Minibinder variants against a gamma-butyrobetaine hydroxylase-like domain

The target is a gamma-butyrobetaine hydroxylase-like N-terminal domain-containing protein from Planctomycetota.

Target sequence: MSLHPVELTKTEDRSIVIVWSDDVRHEIPYSALRKACHCAHCNEERINPKPAPPTNQLTVLSAAEARPLDIEVMHPVGNYAYNIHFSDGHSAGIYTFDLLRQIGDAVPKS

Starting binder: SWEQYAASYAAALKWAVSTGNKRAVREYGREMLRRMRENGAPERAVRRYRRIFRRALREVEAMNQ

A model of the two together, with the target as the first chain:
Amino acid sequence: MSLHPVELTKTEDRSIVIVWSDDVRHEIPYSALRKACHCAHCNEERINPKPAPPTNQLTVLSAAEARPLDIEVMHPVGNYAYNIHFSDGHSAGIYTFDLLRQIGDAVPKS
Amino acid sequence: SWEQYAASYAAALKWAVSTGNKRAVREYGREMLRRMRENGAPERAVRRYRRIFRRALREVEAMNQ
Repeated sequence: MSLHPVELTKTEDRSIVIVWSDDVRHEIPYSALRKACHCAHCNEERINPKPAPPTNQLTVLSAAEARPLDIEVMHPVGNYAYNIHFSDGHSAGIYTFDLLRQIGDAVPKS
Repeated sequence: SWEQYAASYAAALKWAVSTGNKRAVREYGREMLRRMRENGAPERAVRRYRRIFRRALREVEAMNQ
């Protein structure tokens, strides 16, 4: 009865394809998932966005942050969510199937 | 429901195979079957999903060269 993923597939374009139990297909960039994270840290950034840095400053990134974003693990949580572990070290995000559905519906070109 | 456990875990298995994550394939496959049995899955369904698990194991182990 509830909508849930039935397939999760990696693409060559740093996106995930989710096929849903109602046969809807979403392709979601990893960055879109990362931006939609509702953990405490990500929520704080959403509430208090960082000021734009001066144009003559370079951001220093750790080695993990400098690599293209990947999803390392899609860990099941109950029968209603995945805990997604990203390659930048972020692993606190719990994505309910309802949230994943909303994210997929919001991706341009749907 | 056992159907939602089975589907969501099987999807996670497929993701784990696509990333070569052998530990995740083993962990999620075993957990999938356990959750299905705990939630009343009929033996036919458990047998079907065990075949899915065994296929995922063959696929991810083949990546080990």

All structures and binding outcomes here are computed predictions, not measurements.

1. The first variant combines S8H in binder helix 1 with N21S in the following loop. S8 rests on target F97 and has a backbone hydrogen bond to target Y82; N21 only grazes target E72 and V73. The pair appears highly detrimental to predicted binding, so the starting binder remains the working design. H8 adds hydrogen bonds to target G78, A81 and Y82, but binder Q4 loses target N79 and S21 makes no stable contact. The ring may crowd its site, though the loop substitution could share the blame.

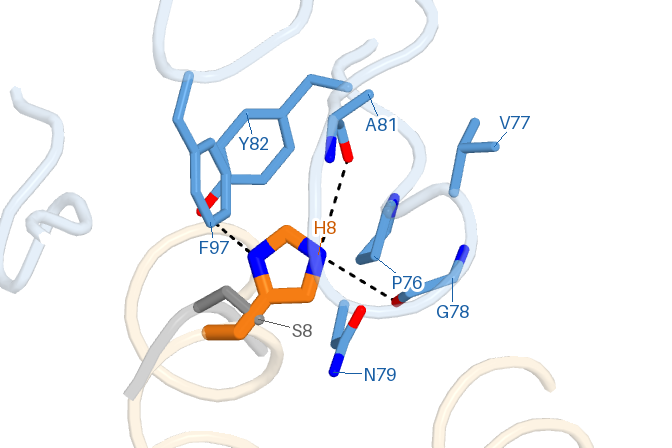
S8H with target P76, G78, N79, A81, Y82 and F97, showing the old side chain in gray, the new in orange and target residues in blue. These views use one predicted model apiece and draw its polar contacts as dashes; the discussion ignores those that don't recur across predictions.

2. Q4N shortens a helix 1 residue that touches target H4 and N79 and bonds to the N79 backbone, while N21L alters the loop beside target E72 and V73. With both in place, predicted binding falls. N4 bonds to target H4 but no longer reaches N79, L21 stays marginal, and binder Y28 loses its hydrogen bond to target H75. The shorter reach at position 4 may contribute.

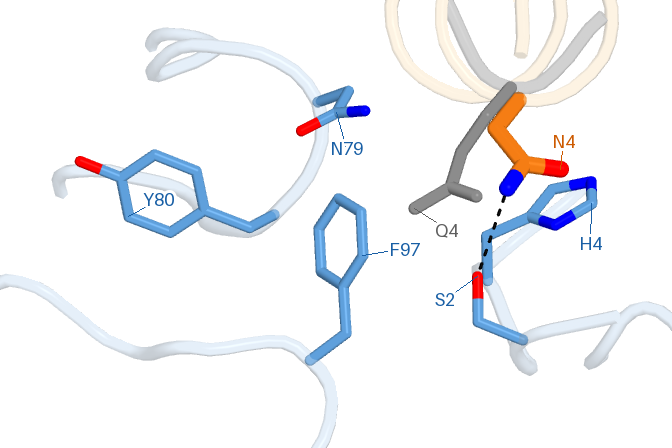
Q4N beside target S2, H4 and N79.

3. N21G alone removes the loop side chain that skims target E72 and V73. Under this substitution, modelled affinity for the target goes down. G21 has no lasting contact, and binder Y28 trades its bond to target H75 for one to the M74 backbone. Since N21 touches so little, it probably helps shape the loop, which glycine would loosen.

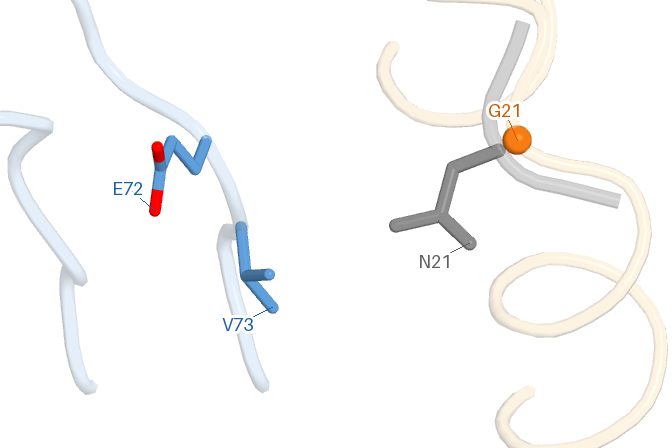
N21G near target E72 and V73.

4. Y9K in helix 1 and Y28Q in helix 2 replace two rings that lie against target P76; Y28 also contacts and hydrogen-bonds to target H75. Together they appear detrimental to computed binding. K9 and Q28 still touch P76 and bond to the target backbone at G78 and M74, respectively, but contact with H75 is gone. Flexible polar chains likely cover the proline less well than aromatic rings.

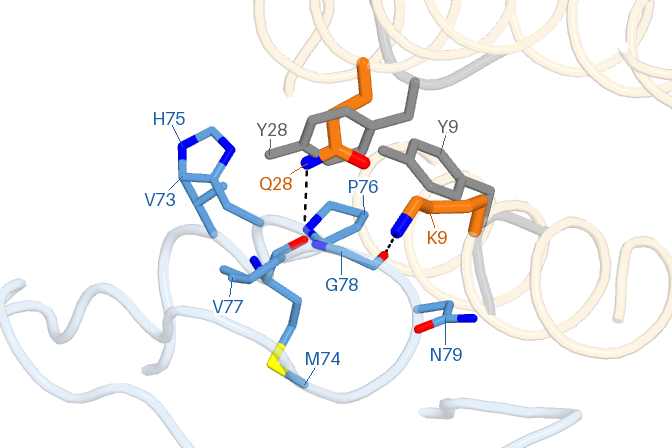
Y9K and Y28Q around target M74, H75, P76 and G78.

5. S8N and A11F enlarge two helix 1 residues: S8, which meets target Y82 and F97, and A11, which sits against target E7 and L8. With these in place, expected binding falls. N8 bonds to the backbone of target N79, while binder Q4 loses that bond. F11 spreads onto target P5 and V6, and binder W15 loses target T9, suggesting that the added bulk shifts the helix.

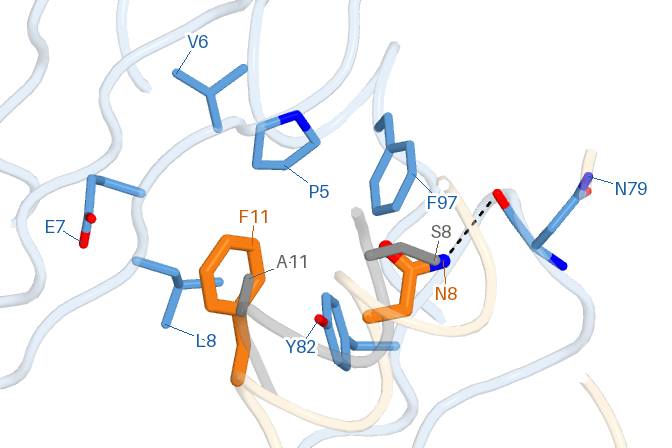
S8N and A11F with target P5, V6, E7, L8, N79 and Y82.

6. K14N changes a helix 1 lysine that has no consistent target partner. Under K14N, predicted affinity holds steady, and the substitution is not kept. N14 bonds to the backbone of target L8. An exposed hydrogen bond like this may do little more than replace one to water.

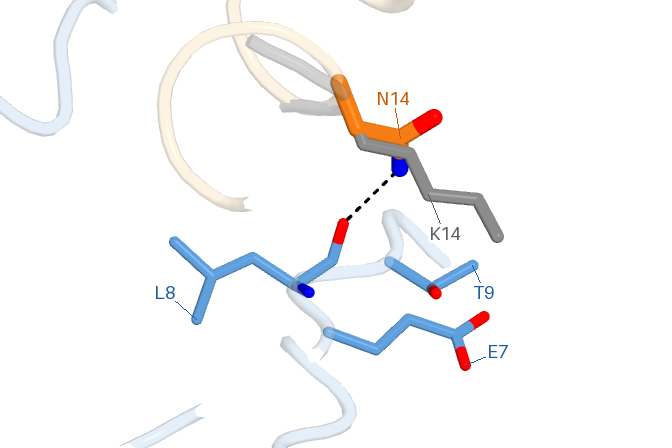
K14N beside target E7, L8 and T9.

7. A11V puts a branched side chain where alanine meets target E7 and L8, and K14R replaces the unengaged lysine one turn along. The combination appears detrimental to modelled binding. V11 touches target V6, L8 and Y82, R14 finds no partner, and binder W15 loses target Y30. Even valine may be too large to let the helix sit closely.

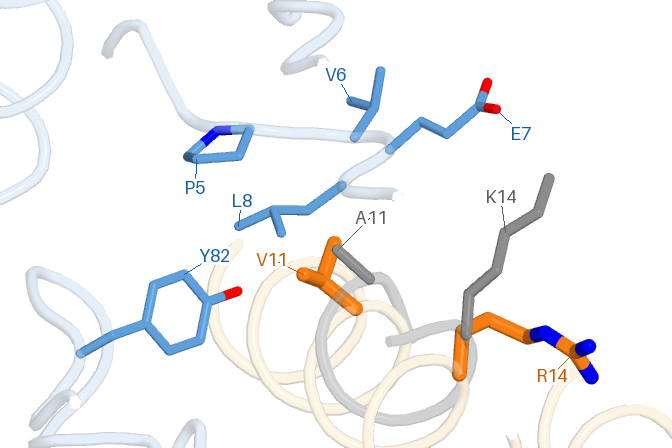
A11V and K14R with target V6, E7, L8 and Y82.

8. Y5E and A12Q alter helix 1 where Y5 lies on target G78 and N79 and A12 on target P76. With both in place, predicted binding falls sharply. The binder cannot be placed reliably, so there are no new contacts to interpret. Losing the ring or forcing a larger polar group against the proline could each be responsible.

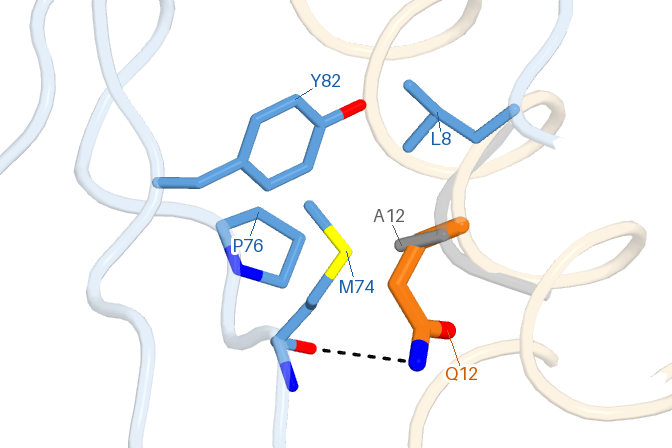
A12Q with target L8, M74, P76 and Y82.

9. A11F now stands alone, replacing the methyl group next to target E7 and L8. Under A11F, computed affinity goes down steeply. The ring again reaches target P5 and V6, but binder Q4 loses its bond to target N79, and binder S8 and W15 lose target F97 and T9, respectively. Bulk here probably levers the helix out of position. The milder loss in variant 5 suggests that S8N partly compensates.

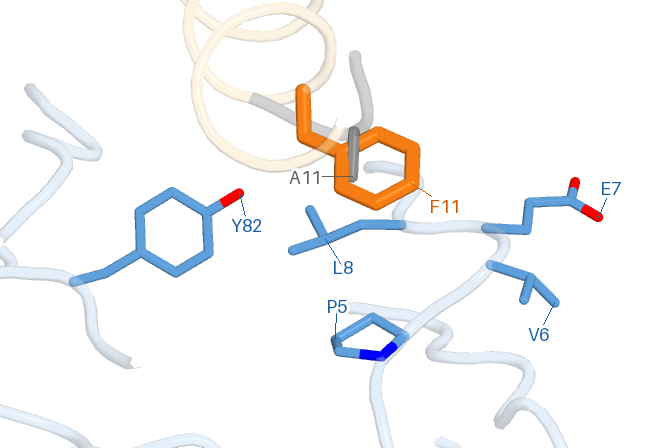
A11F against target P5, V6, E7 and L8.

10. T19Y in helix 1 and E27I in helix 2 change two peripheral residues: T19 brushes target K10, I71 and E72, and E27 brushes target H75. The pair appears inconsequential for predicted binding and is set aside. Y19 covers target K10 and D70 through E72, bonding to D70 and the I71 backbone, while I27 has no stable contact. The added contacts bring no evident net gain, unless the substitutions offset each other.

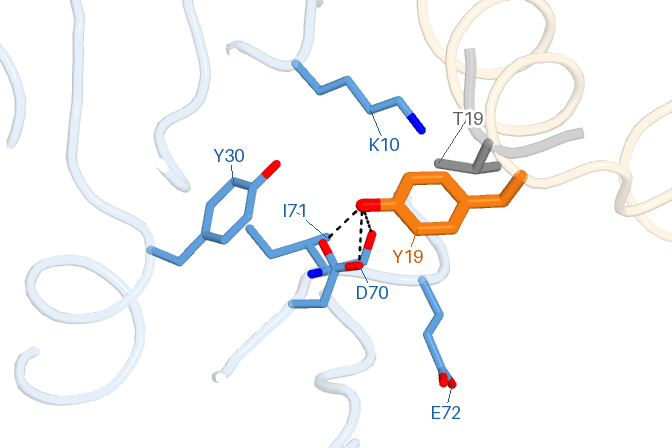
T19Y among target K10, D70, I71 and E72.

11. S8I and T19N both lie in helix 1, where S8 meets target Y82 and F97 and T19 lightly touches target K10, I71 and E72. With these in place, predicted binding rises, and this variant becomes the working design. I8 keeps the backbone bond and nestles among target H4, P76, N79, Y82 and F97. N19 bonds to target K10 and the I71 and E72 backbone, and binder W15 gains a bond to I71 too. Filling a largely nonpolar site and pairing backbone groups are both plausible gains, but their shares cannot be separated.

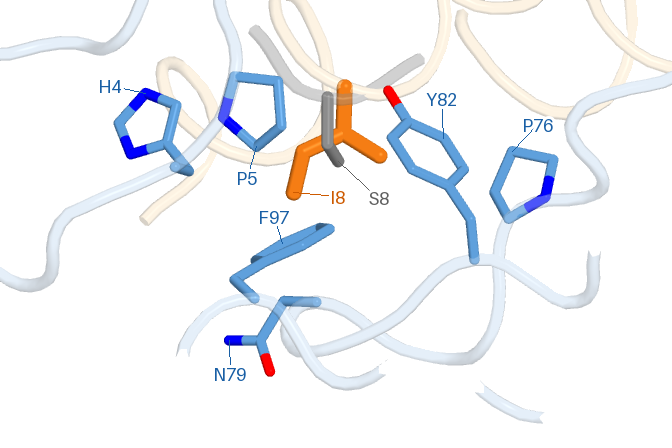
S8I among target H4, P76, N79, Y82 and F97.

12. A7W and A11R enlarge two helix 1 alanines, the first touching target V6 and the second target E7 and L8. Under the pair, modelled affinity goes down. W7 lies on target H4, which loses contact with binder Q4 and I8, and R11 bonds to the backbone of target V6. Tryptophan may displace its neighbours, and position 11 may again be overfilled.

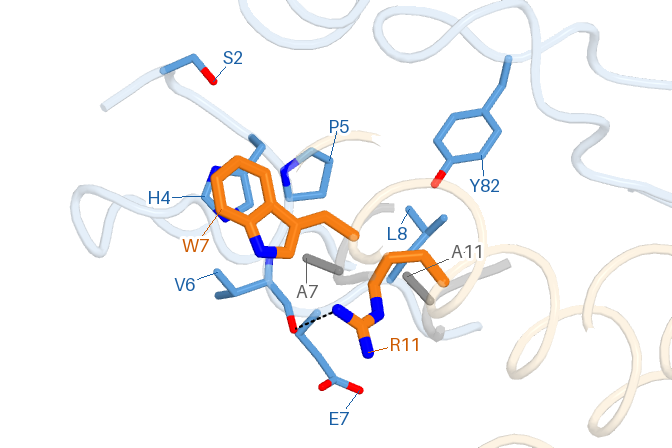
A7W and A11R along target H4, V6, E7 and L8.

13. A7K alone lengthens the side chain next to target V6. It appears inconsequential for computed binding and is not adopted. K7 keeps the V6 contact, binder Q4 bonds to target S2, and binder K14 forms a salt bridge with target E7. Position 7 seems to have room for a flexible chain, and the new polar contacts are perhaps too exposed to matter.

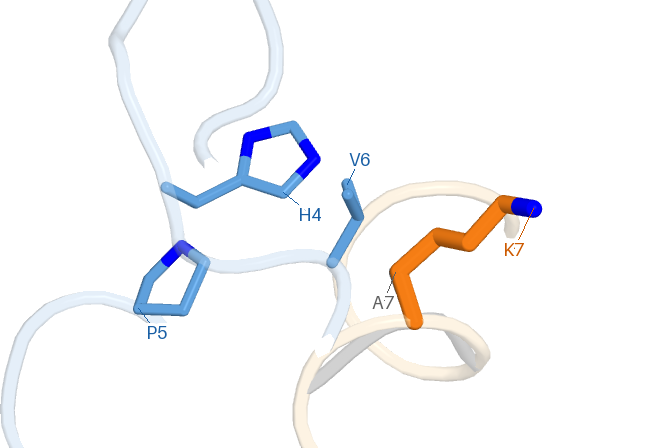
A7K beside target H4, P5 and V6.

14. E27D and Y28R change neighbours in helix 2. E27 grazes target H75, while Y28 bonds to it and lies across both it and target P76. With both substitutions in place, expected binding falls a long way. D27 has no persistent contact and R28 keeps the tyrosine's partners, so the contacts do not explain so large a loss. One possibility is that a charged chain suits this surface less than a ring does.

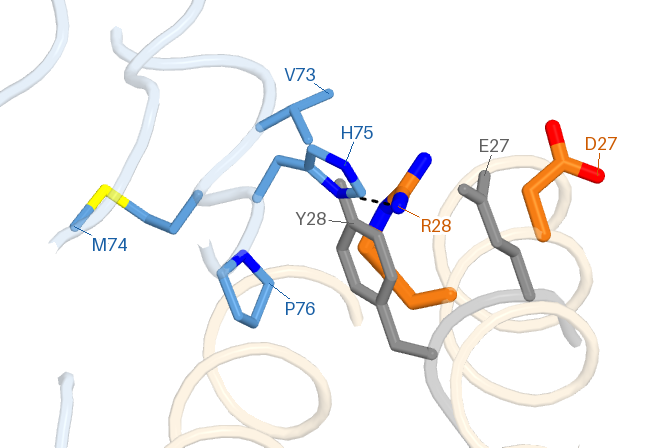
E27D and Y28R with target V73, M74, H75 and P76.

15. A24R extends a helix 2 residue that scarcely reaches target V73. Under A24R, predicted affinity goes up, and the substitution joins the working design. Binder R24 and Y28 now both rest on V73, and binder K14 pairs with target E7. That salt bridge brings no gain in variant 13, so better coverage of the valine is the likelier cause.

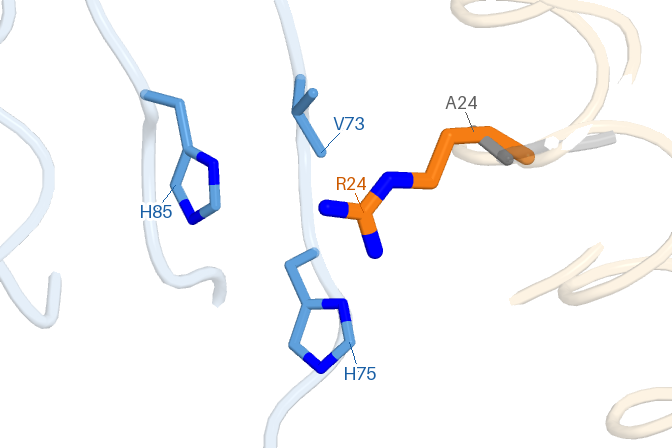
A24R near target V73, H75 and H85.

16. Q4S and I8Y alter helix 1, where Q4 touches target H4 and bonds to N79, and I8 sits among target H4, P76, N79, Y82 and F97. The pair appears strongly detrimental to modelled binding. S4 loses the N79 bond, while Y8 bonds to the target backbone at G78 and N79 but leaves H4. As in variant 1, a ring at position 8 accompanies a lost bond at position 4, and either could be costly.

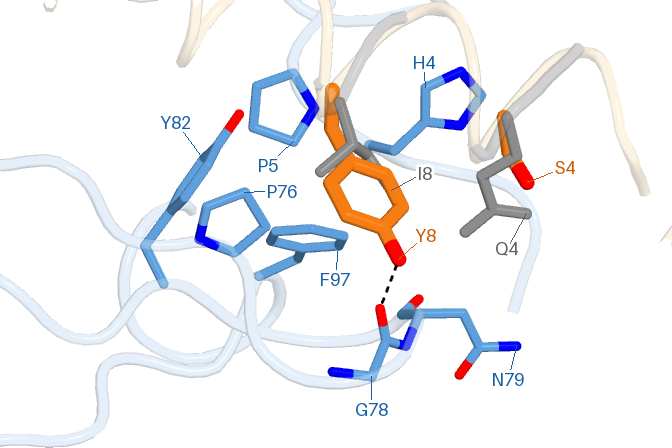
Q4S and I8Y with target H4, G78, N79, Y82 and F97.

17. R24F puts a ring in place of the helix 2 arginine resting on target V73. With R24F in place, computed binding falls. F24 touches the same valine, so the contacts give no explanation. Arginine may suit a partly exposed site by laying its carbon chain on the valine and leaving its charge in water.

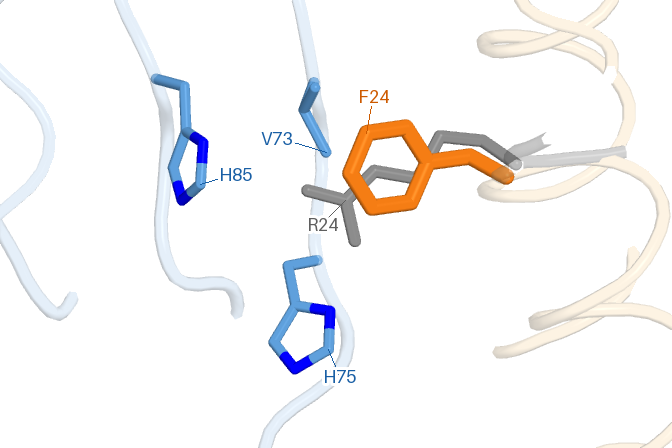
R24F near target V73, H75 and H85.

18. N19T restores threonine where asparagine bonds to target K10, I71 and E72, and R24F again replaces the arginine on target V73. Under the pair, predicted affinity goes down. T19 keeps only the E72 bond. F24 stays on V73, which binder Y28 leaves, and binder N21 engages E72 and V73. R24F alone gives a broadly similar loss, so the value of N19 remains unresolved.

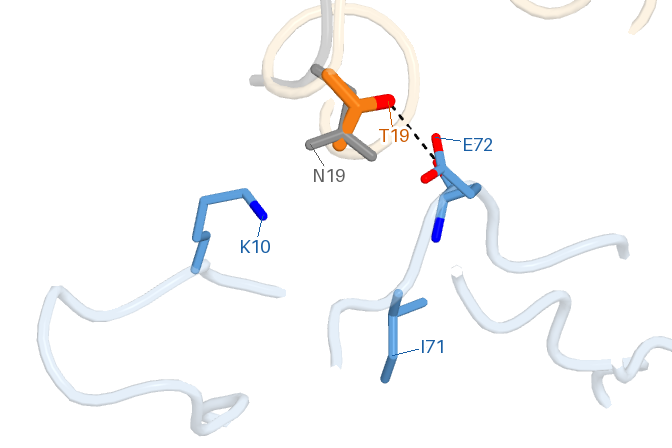
N19T beside target K10, I71 and E72.

19. L13M in helix 1 and R26E in helix 2 change residues with no sustained target contact. The pair appears beneficial to predicted binding and enters the working design. Neither new residue engages the target, and binder K14 loses its salt bridge to target E7, so the contacts do not account for the gain. It may come from packing or charge balance within the binder.

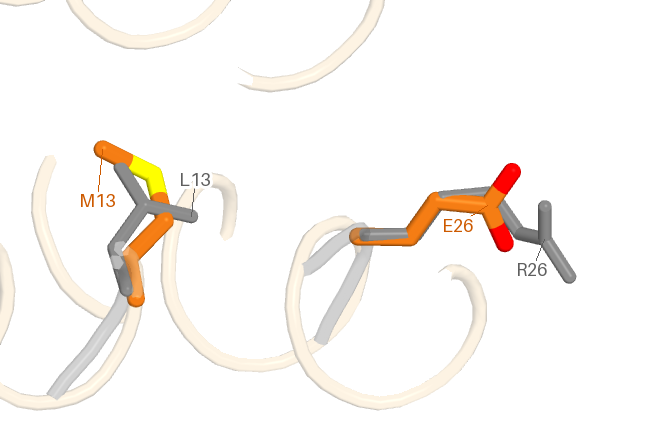
L13M and R26E, with no target residue near enough to be drawn.

The best design overall carries S8I, L13M, T19N, A24R and R26E. It is predicted to bind far better than the starting binder, with a confidently modelled interface.

Final binder: SWEQYAAIYAAAMKWAVSNGNKRRVEEYGREMLRRMRENGAPERAVRRYRRIFRRALREVEAMNQ

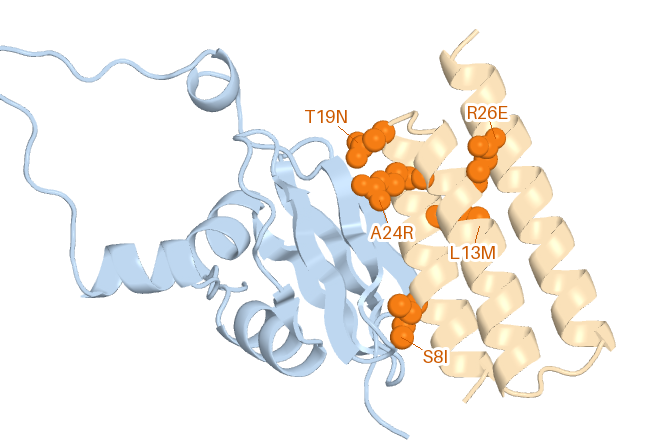
The whole final complex, with the target in pale blue, the binder in pale orange and side chains that differ from the start as orange spheres.

For this target, the predictions favor a closely seated helix 1 supported by helix 2. Binder W15, never substituted here, makes the broadest contact, spanning target L8, T9, K10, I16, Y30, I71, V73 and M74. The favored design has a branched aliphatic residue at position 8, against target P76, Y82 and F97, and alanines at 11 and 12. Amides hold both ends of the helix, with Q4 reaching the backbone of target N79 and N19 that of target I71 and E72. Tyrosines at 5, 9 and 28 cover target N79, P76 and H75, arginine at 24 covers target V73, and asparagine stays at loop position 21. Of these preferences, only those at 11, 21 and 24 rest on single substitutions.

The predictions disfavor bulk at binder position 11, glycine at 21 and phenylalanine in place of R24. Less directly, they argue against rings at 8, shorter chains at 4, glutamine at 12 and flexible polar replacements for the tyrosines. Extra hydrogen bonds or salt bridges are a poor guide to predicted affinity, especially when existing contacts suffer, while residues away from the interface can still improve it.